Designing a minibinder against ribosomal protein uS8

The target is bacterial uS8, an RNA-binding protein of the small ribosomal subunit.

Target sequence: MTDPIADMLTRLRNAVAVKKPEVVLPFSAVKFSIAKLLEAEHYIKKAEKIEITARPHIRVELKYENGRPALNHLKRISKPGQKIYVNKENVPRVLNGFGLAIVSTSKGIMSSQQARQDKVGGELMCEIW

Starting minibinder: SGEEEKRRELRELEEELRSLYAFMDRKAEKYEKLPDGRKREKWRRTRRKAIREAERRVREQRAKQ

This is the structural model for those sequences.
């Protein structure tokens, strides 16, 4: 069973564990949306679309504060073989708001905080802190 | 296999607990210094609750082994 989002999270997790300055991933719109949200929430320094050998990729510049990664925990929640959905009334708060939940909604990929504000539910993709 | 999956789940929960301790220790550098006592106490409650829940999940998964 193929799970490109789980692969992305694993690559990020492994990269921070060895303190790499960046990670390059194959591009997809979903992966890029997740990466841009991580950037907006200050878990990474930058996410950008680049081309390598005429194929699009995502370059993720990792963020460290006082020698420690800003990405501490990345958990895949919904999986292709077992998808997890939340409605607008039960969108979770990660660590009482200190963390980030990413939800794929009809209005796009957004944080759980934004999903609550927009009053939409969706597929709970992953949890970050 | 069912046994291998249970061991994998336990290892994941144990790693999550270790990461949570490290995360909360780093955040303490900021949040224990907040001048607003209400925000400091909210942080302390969040930390206690998150750690207790993660520890409970590890205990429960170990009991299944």
């Amino acid at each position: 069973m193929t799970d490109p989002i789980a692969d992305m999270l694993t690559r990020l997790r492994n990269a921070v564990a060895v303190k790499k300055p960046e990670v390059v991933l194959p591009f997809s719109a979903v992966k890029f949306s997740i990466a841009k949200l991580l950037e907006a929430e200050h878990y990474i320094k930058k996410a950008e679309k680049i081309e390598i050998t005429a194929r699009p990729h995502i370059r993720v510049e990792l963020k460290y504060e006082n020698g420690r990664p800003a990405l501490n925990h990345l958990k895949r929640i919904s999986k292709p073989g077992q998808k997890i959905y939340v409605n607008k009334e039960n969108v979770p708060r990660v660590l009482n708001g200190f963390g980030l939940a990413i939800v794929s909604t009809s209005k796009g990929i957004m944080s759980s905080q934004q999903a609550r504000q927009d009053k939409v539910g969706g597929e709970l993709m992953c949890e970050i802190w | 296999s069912g046994e291998e999956e249970k061991r994998r789940e336990l290892r994941e929960l144990e790693e999550e607990l270790r990461s949570l301790y490290a995360f909360m220790d780093r955040k303490a550098e900021k949040y224990e210094k907040l001048p607003d006592g209400r925000k400091r106490e909210k942080w302390r409650r969040t930390r206690r609750k998150a750690i207790r829940e993660a520890e409970r999940r590890v205990r429960e998964q170990r009991a299944k082994q």

The site on uS8 is mostly loops, with hydrophobic L95 and F98 alongside polar E65, R68 and N96, while strands contribute N72 and W129. Every structure and binding effect described here is computed rather than measured.

The binder has 65 residues and begins without a reliably predicted position on the target. Each candidate is made from the best design so far, called the reference, and compared with it.

1. Is S19G worth synthesizing for tighter binding? Yes, it is predicted to bind better and becomes the reference. The binder now settles into a defined position, with G19 of its first helix just grazing target N72 and W129. Losing the side chain may let the helix sit closer.

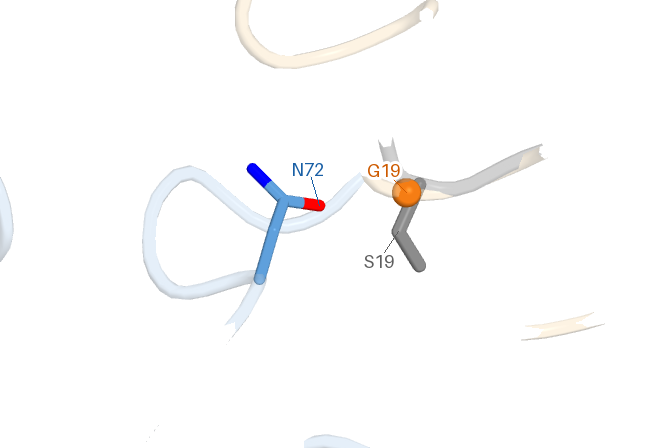
S19G near target N72, with the old residue gray, the new one orange and the target's residues blue. Here and below, any dashes link polar atoms that lie close in one sampled model; a bond that most other predictions lack is treated as absent in the text.

2. Does T46M strengthen or weaken the complex? It is predicted to weaken it. T46, on the binder's second helix, hydrogen-bonds to target N96 and rests against N96 and F98. Methionine is longer and lacks the hydroxyl, which may be why this candidate cannot be placed reliably.

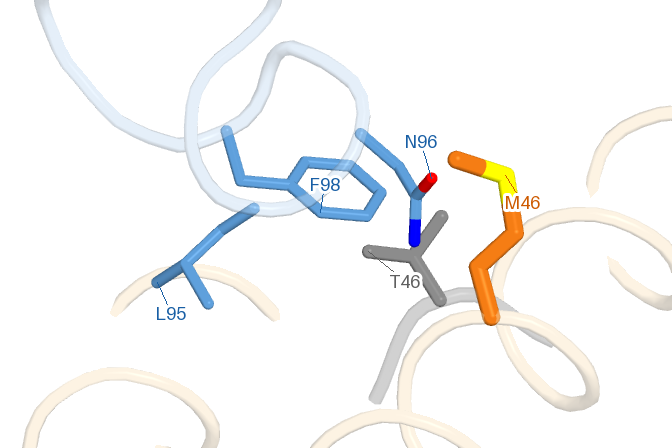
T46M with target L95, N96 and F98.

3. Does K42M improve affinity? No, predicted affinity is steady, and the reference stays. Either side chain lies against target F98 from the second helix, suggesting that methionine can stand in for lysine's greasy stem. Binder R26 loses contact with target Y43 at no evident cost.

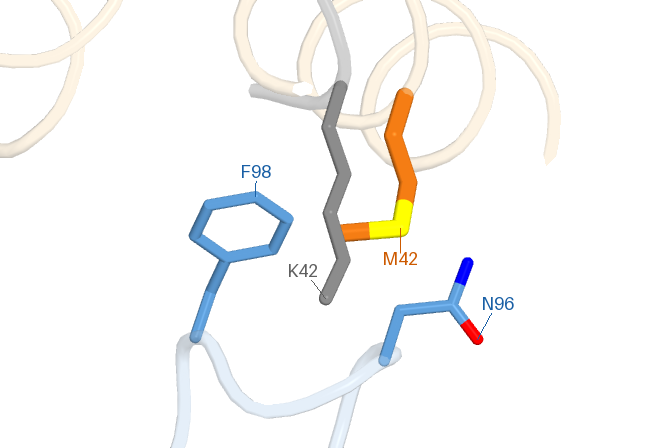
K42M beside target N96 and F98.

4. Does W43F damage the interface? No, it likely benefits binding, and is carried forward. Both rings meet target F98 from the second helix, but the smaller may let neighbors settle better: binder M24 now reaches target L95, and binder K27 hydrogen-bonds to the F98 backbone. Binder R26, meanwhile, stops packing against target Y43 and A70.

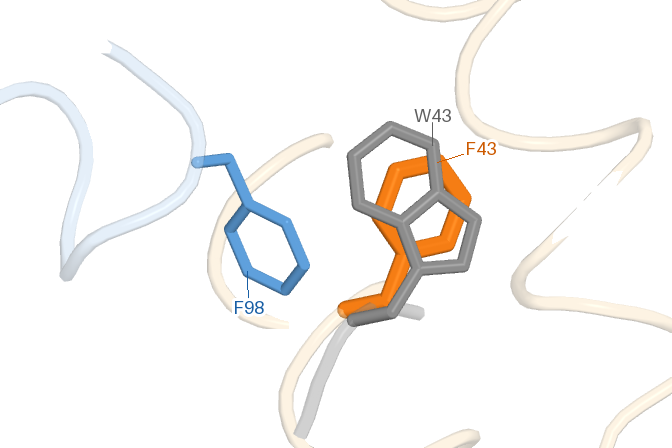
W43F next to target F98.

5. Is F43M with T46I a downgrade from the reference? Yes, a large predicted downgrade. The pair removes the ring that meets target F98 and the hydroxyl suited to bonding with target N96, and no dependable binding arrangement remains. Either replacement, or both, could be responsible.

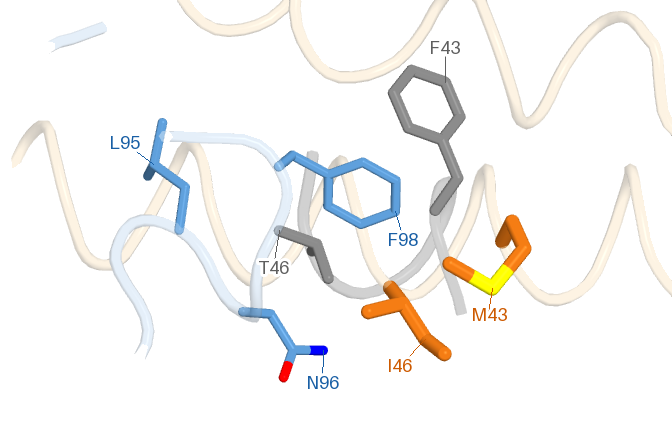
F43M and T46I with target L95, N96 and F98.

6. What should we expect G19S with G37S to do to binding? Probably weaken it. The restored S19 presses on target W129, while binder R26 loses its salt bridge to target E65 and approaches the like-charged target R68. Binder loop position 37 makes no lasting target contact either way, so S19 is the likelier cause, in line with the first candidate.

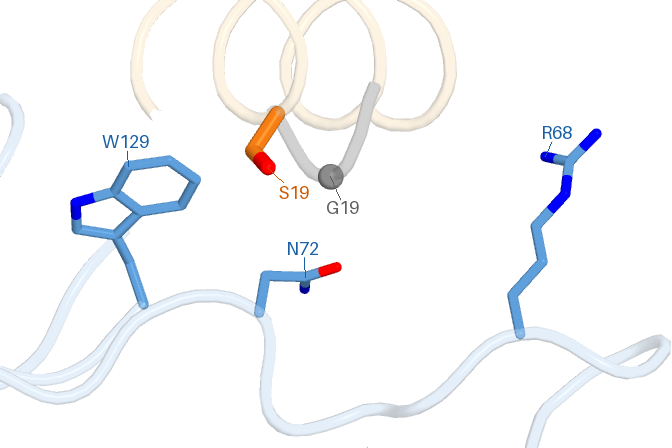
G19S with target R68, N72 and W129.

7. Is E16S with F43A worth making? No, it probably binds far worse. In the reference, first-helix E16 leans on target W129 and binder F43 on target F98. Shortening both plausibly removes support from both helices, and the binder no longer has a clear placement. The two effects cannot be separated.

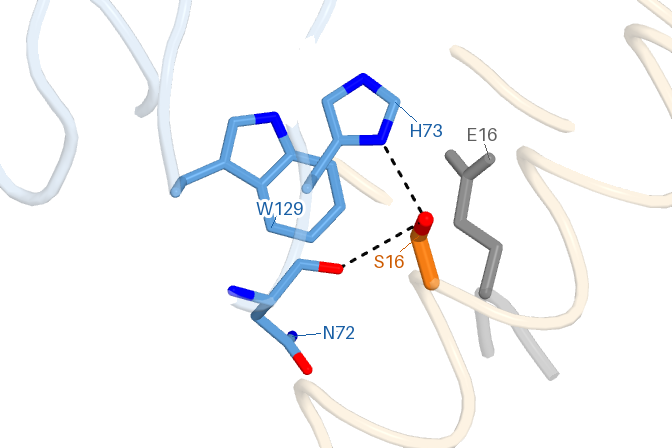
E16S near target N72, H73 and W129.

8. Does F23N make the complex stronger or weaker? Much weaker, by prediction. From the first helix, F23 nestles against target L95, F98 and W129. Small, polar asparagine is a poor match for that hydrophobic cluster, which probably explains why the binder's position becomes uncertain.

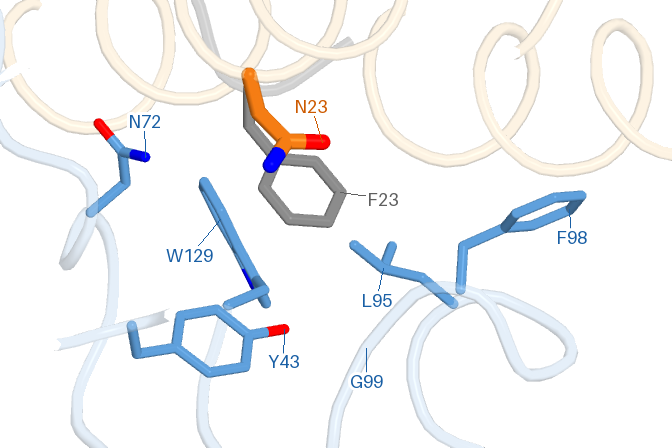
F23N among target residues including L95, F98 and W129.

9. Does L20V with T46N raise affinity? No, computed affinity is about level, so neither is kept. Binder V20 retains leucine's contact with target W129 and adds target L95. Binder N46, like threonine, hydrogen-bonds to target N96 and touches F98, suggesting that another small polar residue can serve. The binder shifts, trading the salt bridge from its R26 to target E65 for one from its E16 to target K75.

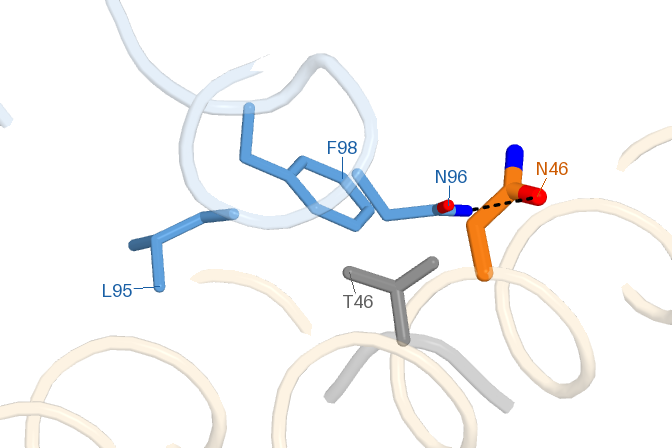
T46N with target L95, N96 and F98.

10. Does R18K harm the interface? No, binding likely holds, and the reference is unchanged. This first-helix position only brushes target R68 with either residue, and the replacement preserves the positive charge.

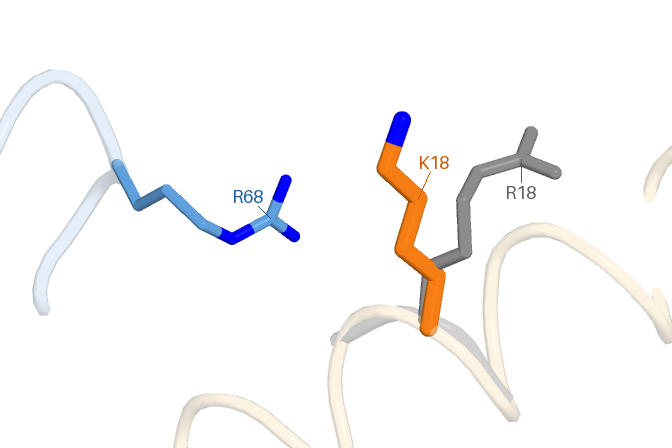
R18K near target R68.

11. Should G19I count as a step down? Yes, it is a predicted downgrade. Isoleucine sits against target N72 and W129, which glycine hardly reaches. But binder E16 loses W129, and binder R26 leaves target E65 for the like-charged R68. As with serine, a side chain here seems to nudge the helix away from better contacts.

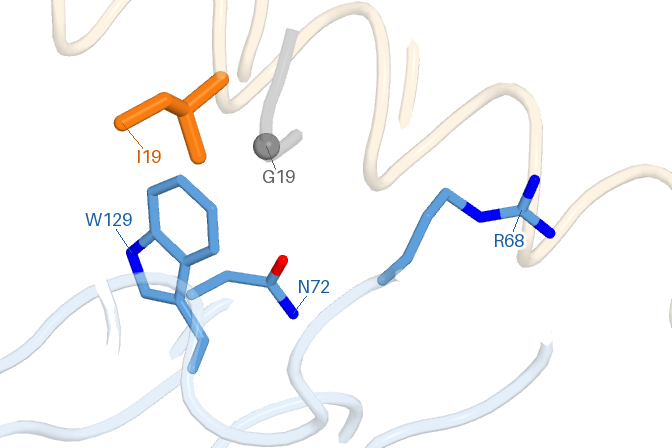
G19I with target R68, N72 and W129.

12. What is D36P likely to do to binding? Probably strengthen it, and this candidate becomes the reference. Neither residue in this binder loop holds a contact with the target. Elsewhere, binder F23 gains target N72 and binder K27 loses its bond to the target's F98 backbone. The contacts do not explain the gain, though proline may stiffen the loop between the helices.

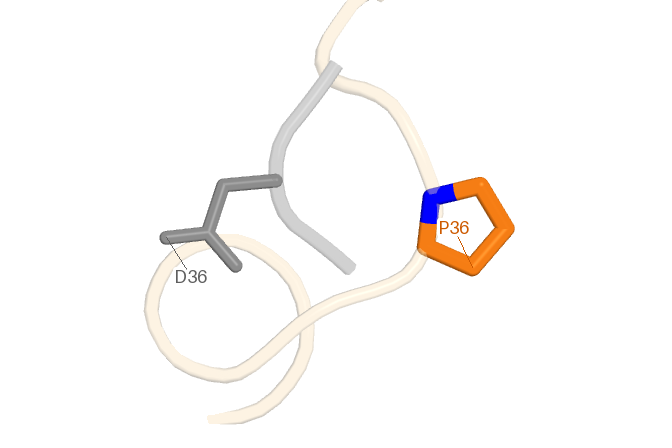
D36P in the binder, with no target residue close enough to draw.

13. Would F23V be worth synthesizing? No, it probably binds much worse. The binder's ring spans target N72, L95, F98 and W129, and with valine no convincing placement emerges. Hydrophobic character alone seems insufficient, since a short, branched side chain cannot cover the same surface.

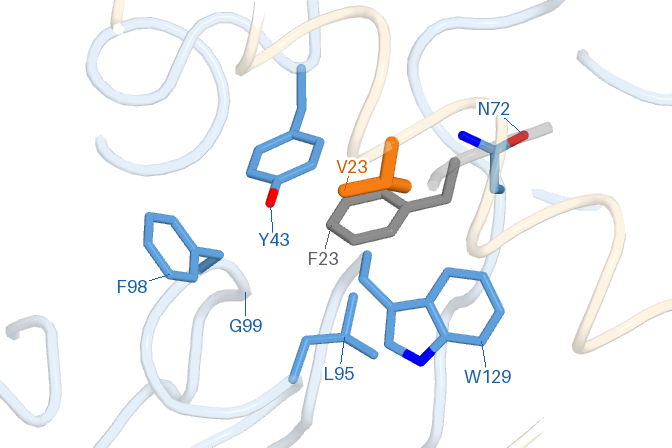
F23V among target residues including N72, L95, F98 and W129.

14. Does M24F with E29G strengthen or weaken the complex? It is predicted to strengthen it, and both first-helix replacements are kept. F24 touches target L95 less than methionine does, and G29 gives up a faint contact with target N66. The benefit may be indirect: binder A22 and D25 now meet target R68, and binder F23 exchanges target N72 for G99. Neither replacement can be credited alone.

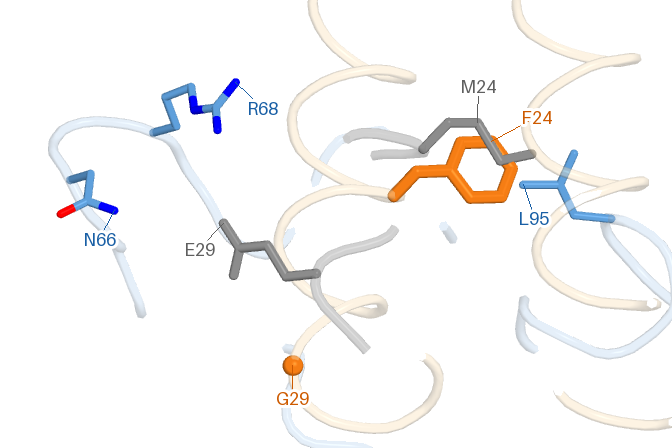
M24F and E29G with target N66, R68 and L95.

15. Does R26H improve affinity for the target? No, predicted affinity drops. From the first helix, R26 hydrogen-bonds to the backbone of target H42 and A70 and lies along Y43, E65 and A70. Histidine offers only a hydrogen bond to E65, probably lacking arginine's reach and spread of donors. Binder D25 also stops packing against target R68.

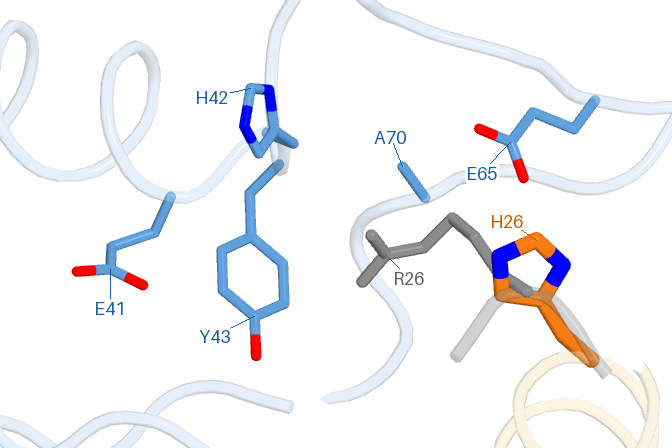
R26H with target E41, H42, Y43, E65 and A70.

16. Does T46F damage the interface? Yes, binding likely suffers badly. Phenylalanine touches target L95 as well as N96 and F98, but forfeits threonine's hydrogen bond to N96. Its bulk may also push the partners apart, as binder R26 and K42 lose their bonds to the backbone of target H42 and N96, respectively.

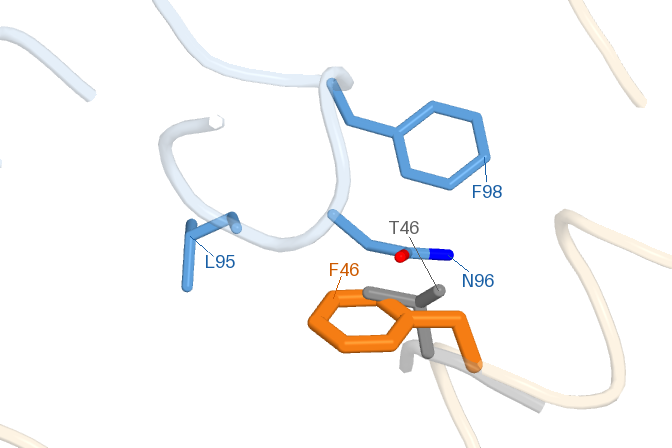
T46F with target L95, N96 and F98.

17. Is F23M a downgrade? Yes, a large one in the prediction. The binder's phenylalanine contacts target L95, F98, G99 and W129, whereas methionine keeps only W129. Binder A22 and D25 also lose their packing against target R68. A flexible chain apparently cannot replace the broad, flat ring.

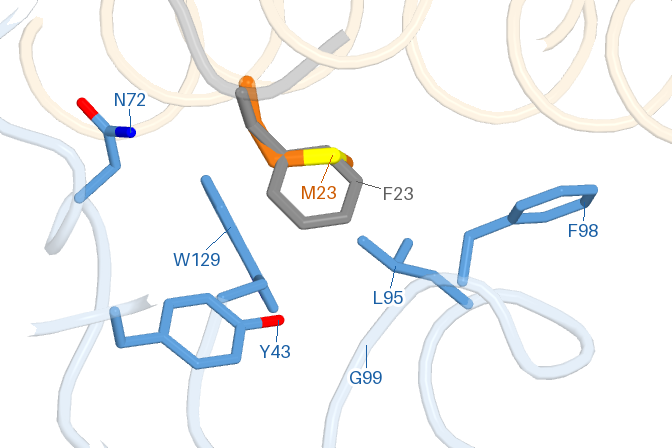
F23M among target residues including L95, F98, G99 and W129.

18. What would Y21E with F43L do to binding? Probably weaken it, so the reference stands. First-helix Y21 only skims target R68, and glutamate makes no lasting contact. Binder L43 still meets target F98, but binder F23 loses target G99 and binder D25 no longer packs against R68, despite some new packing elsewhere. Leucine may fit less well than a ring, though Y21E could also contribute.

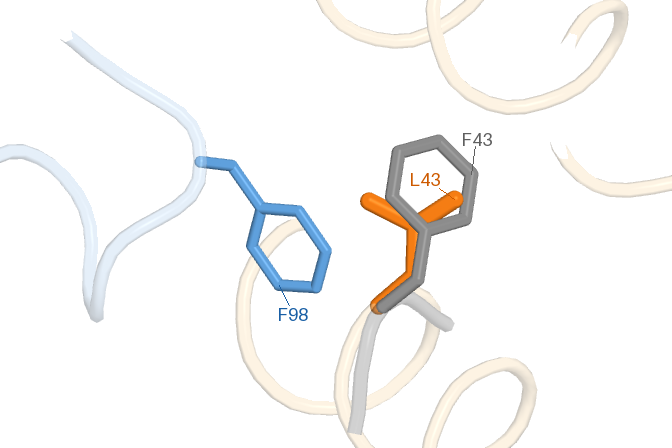
F43L next to target F98.

The best design overall is candidate 14, carrying S19G, M24F, E29G, D36P and W43F. It is predicted to bind far better than the start, with a confidently modelled interface.

Final sequence: SGEEEKRRELRELEEELRGLYAFFDRKAGKYEKLPPGRKREKFRRTRRKAIREAERRVREQRAKQ

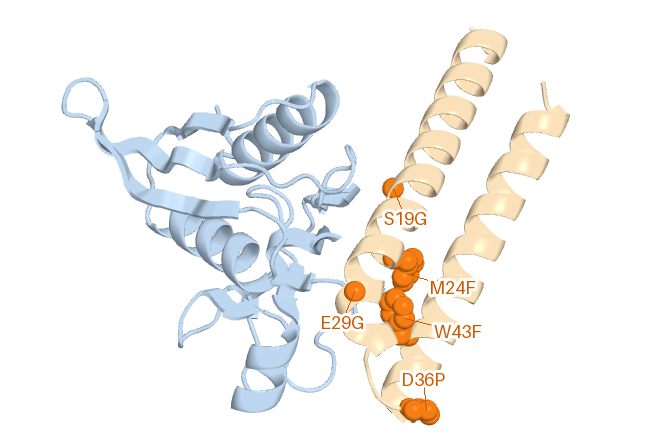
The whole final complex, with the target pale blue, the binder pale orange and side chains that differ from the start as orange spheres.

What does uS8 want from a binder? The predictions favor phenylalanine at binder position 23, spread across target L95, F98, G99 and W129, and another at 43 against F98. Around these rings they favor polar anchors: arginine at 26 to reach the backbone of target H42 and A70, and a small hydrogen-bonding residue at 46 for target N96, either threonine or possibly asparagine. In support, binder E16 and L20 rest on target W129, and binder D25 forms a salt bridge with target R68.

The predictions also favor glycine at binder position 19, proline at 36 in the loop, and F24 together with G29. They argue against serine or isoleucine at 19, giving up the ring at 23, histidine at 26, and large hydrophobic residues at 46, even where a replacement adds contacts of its own.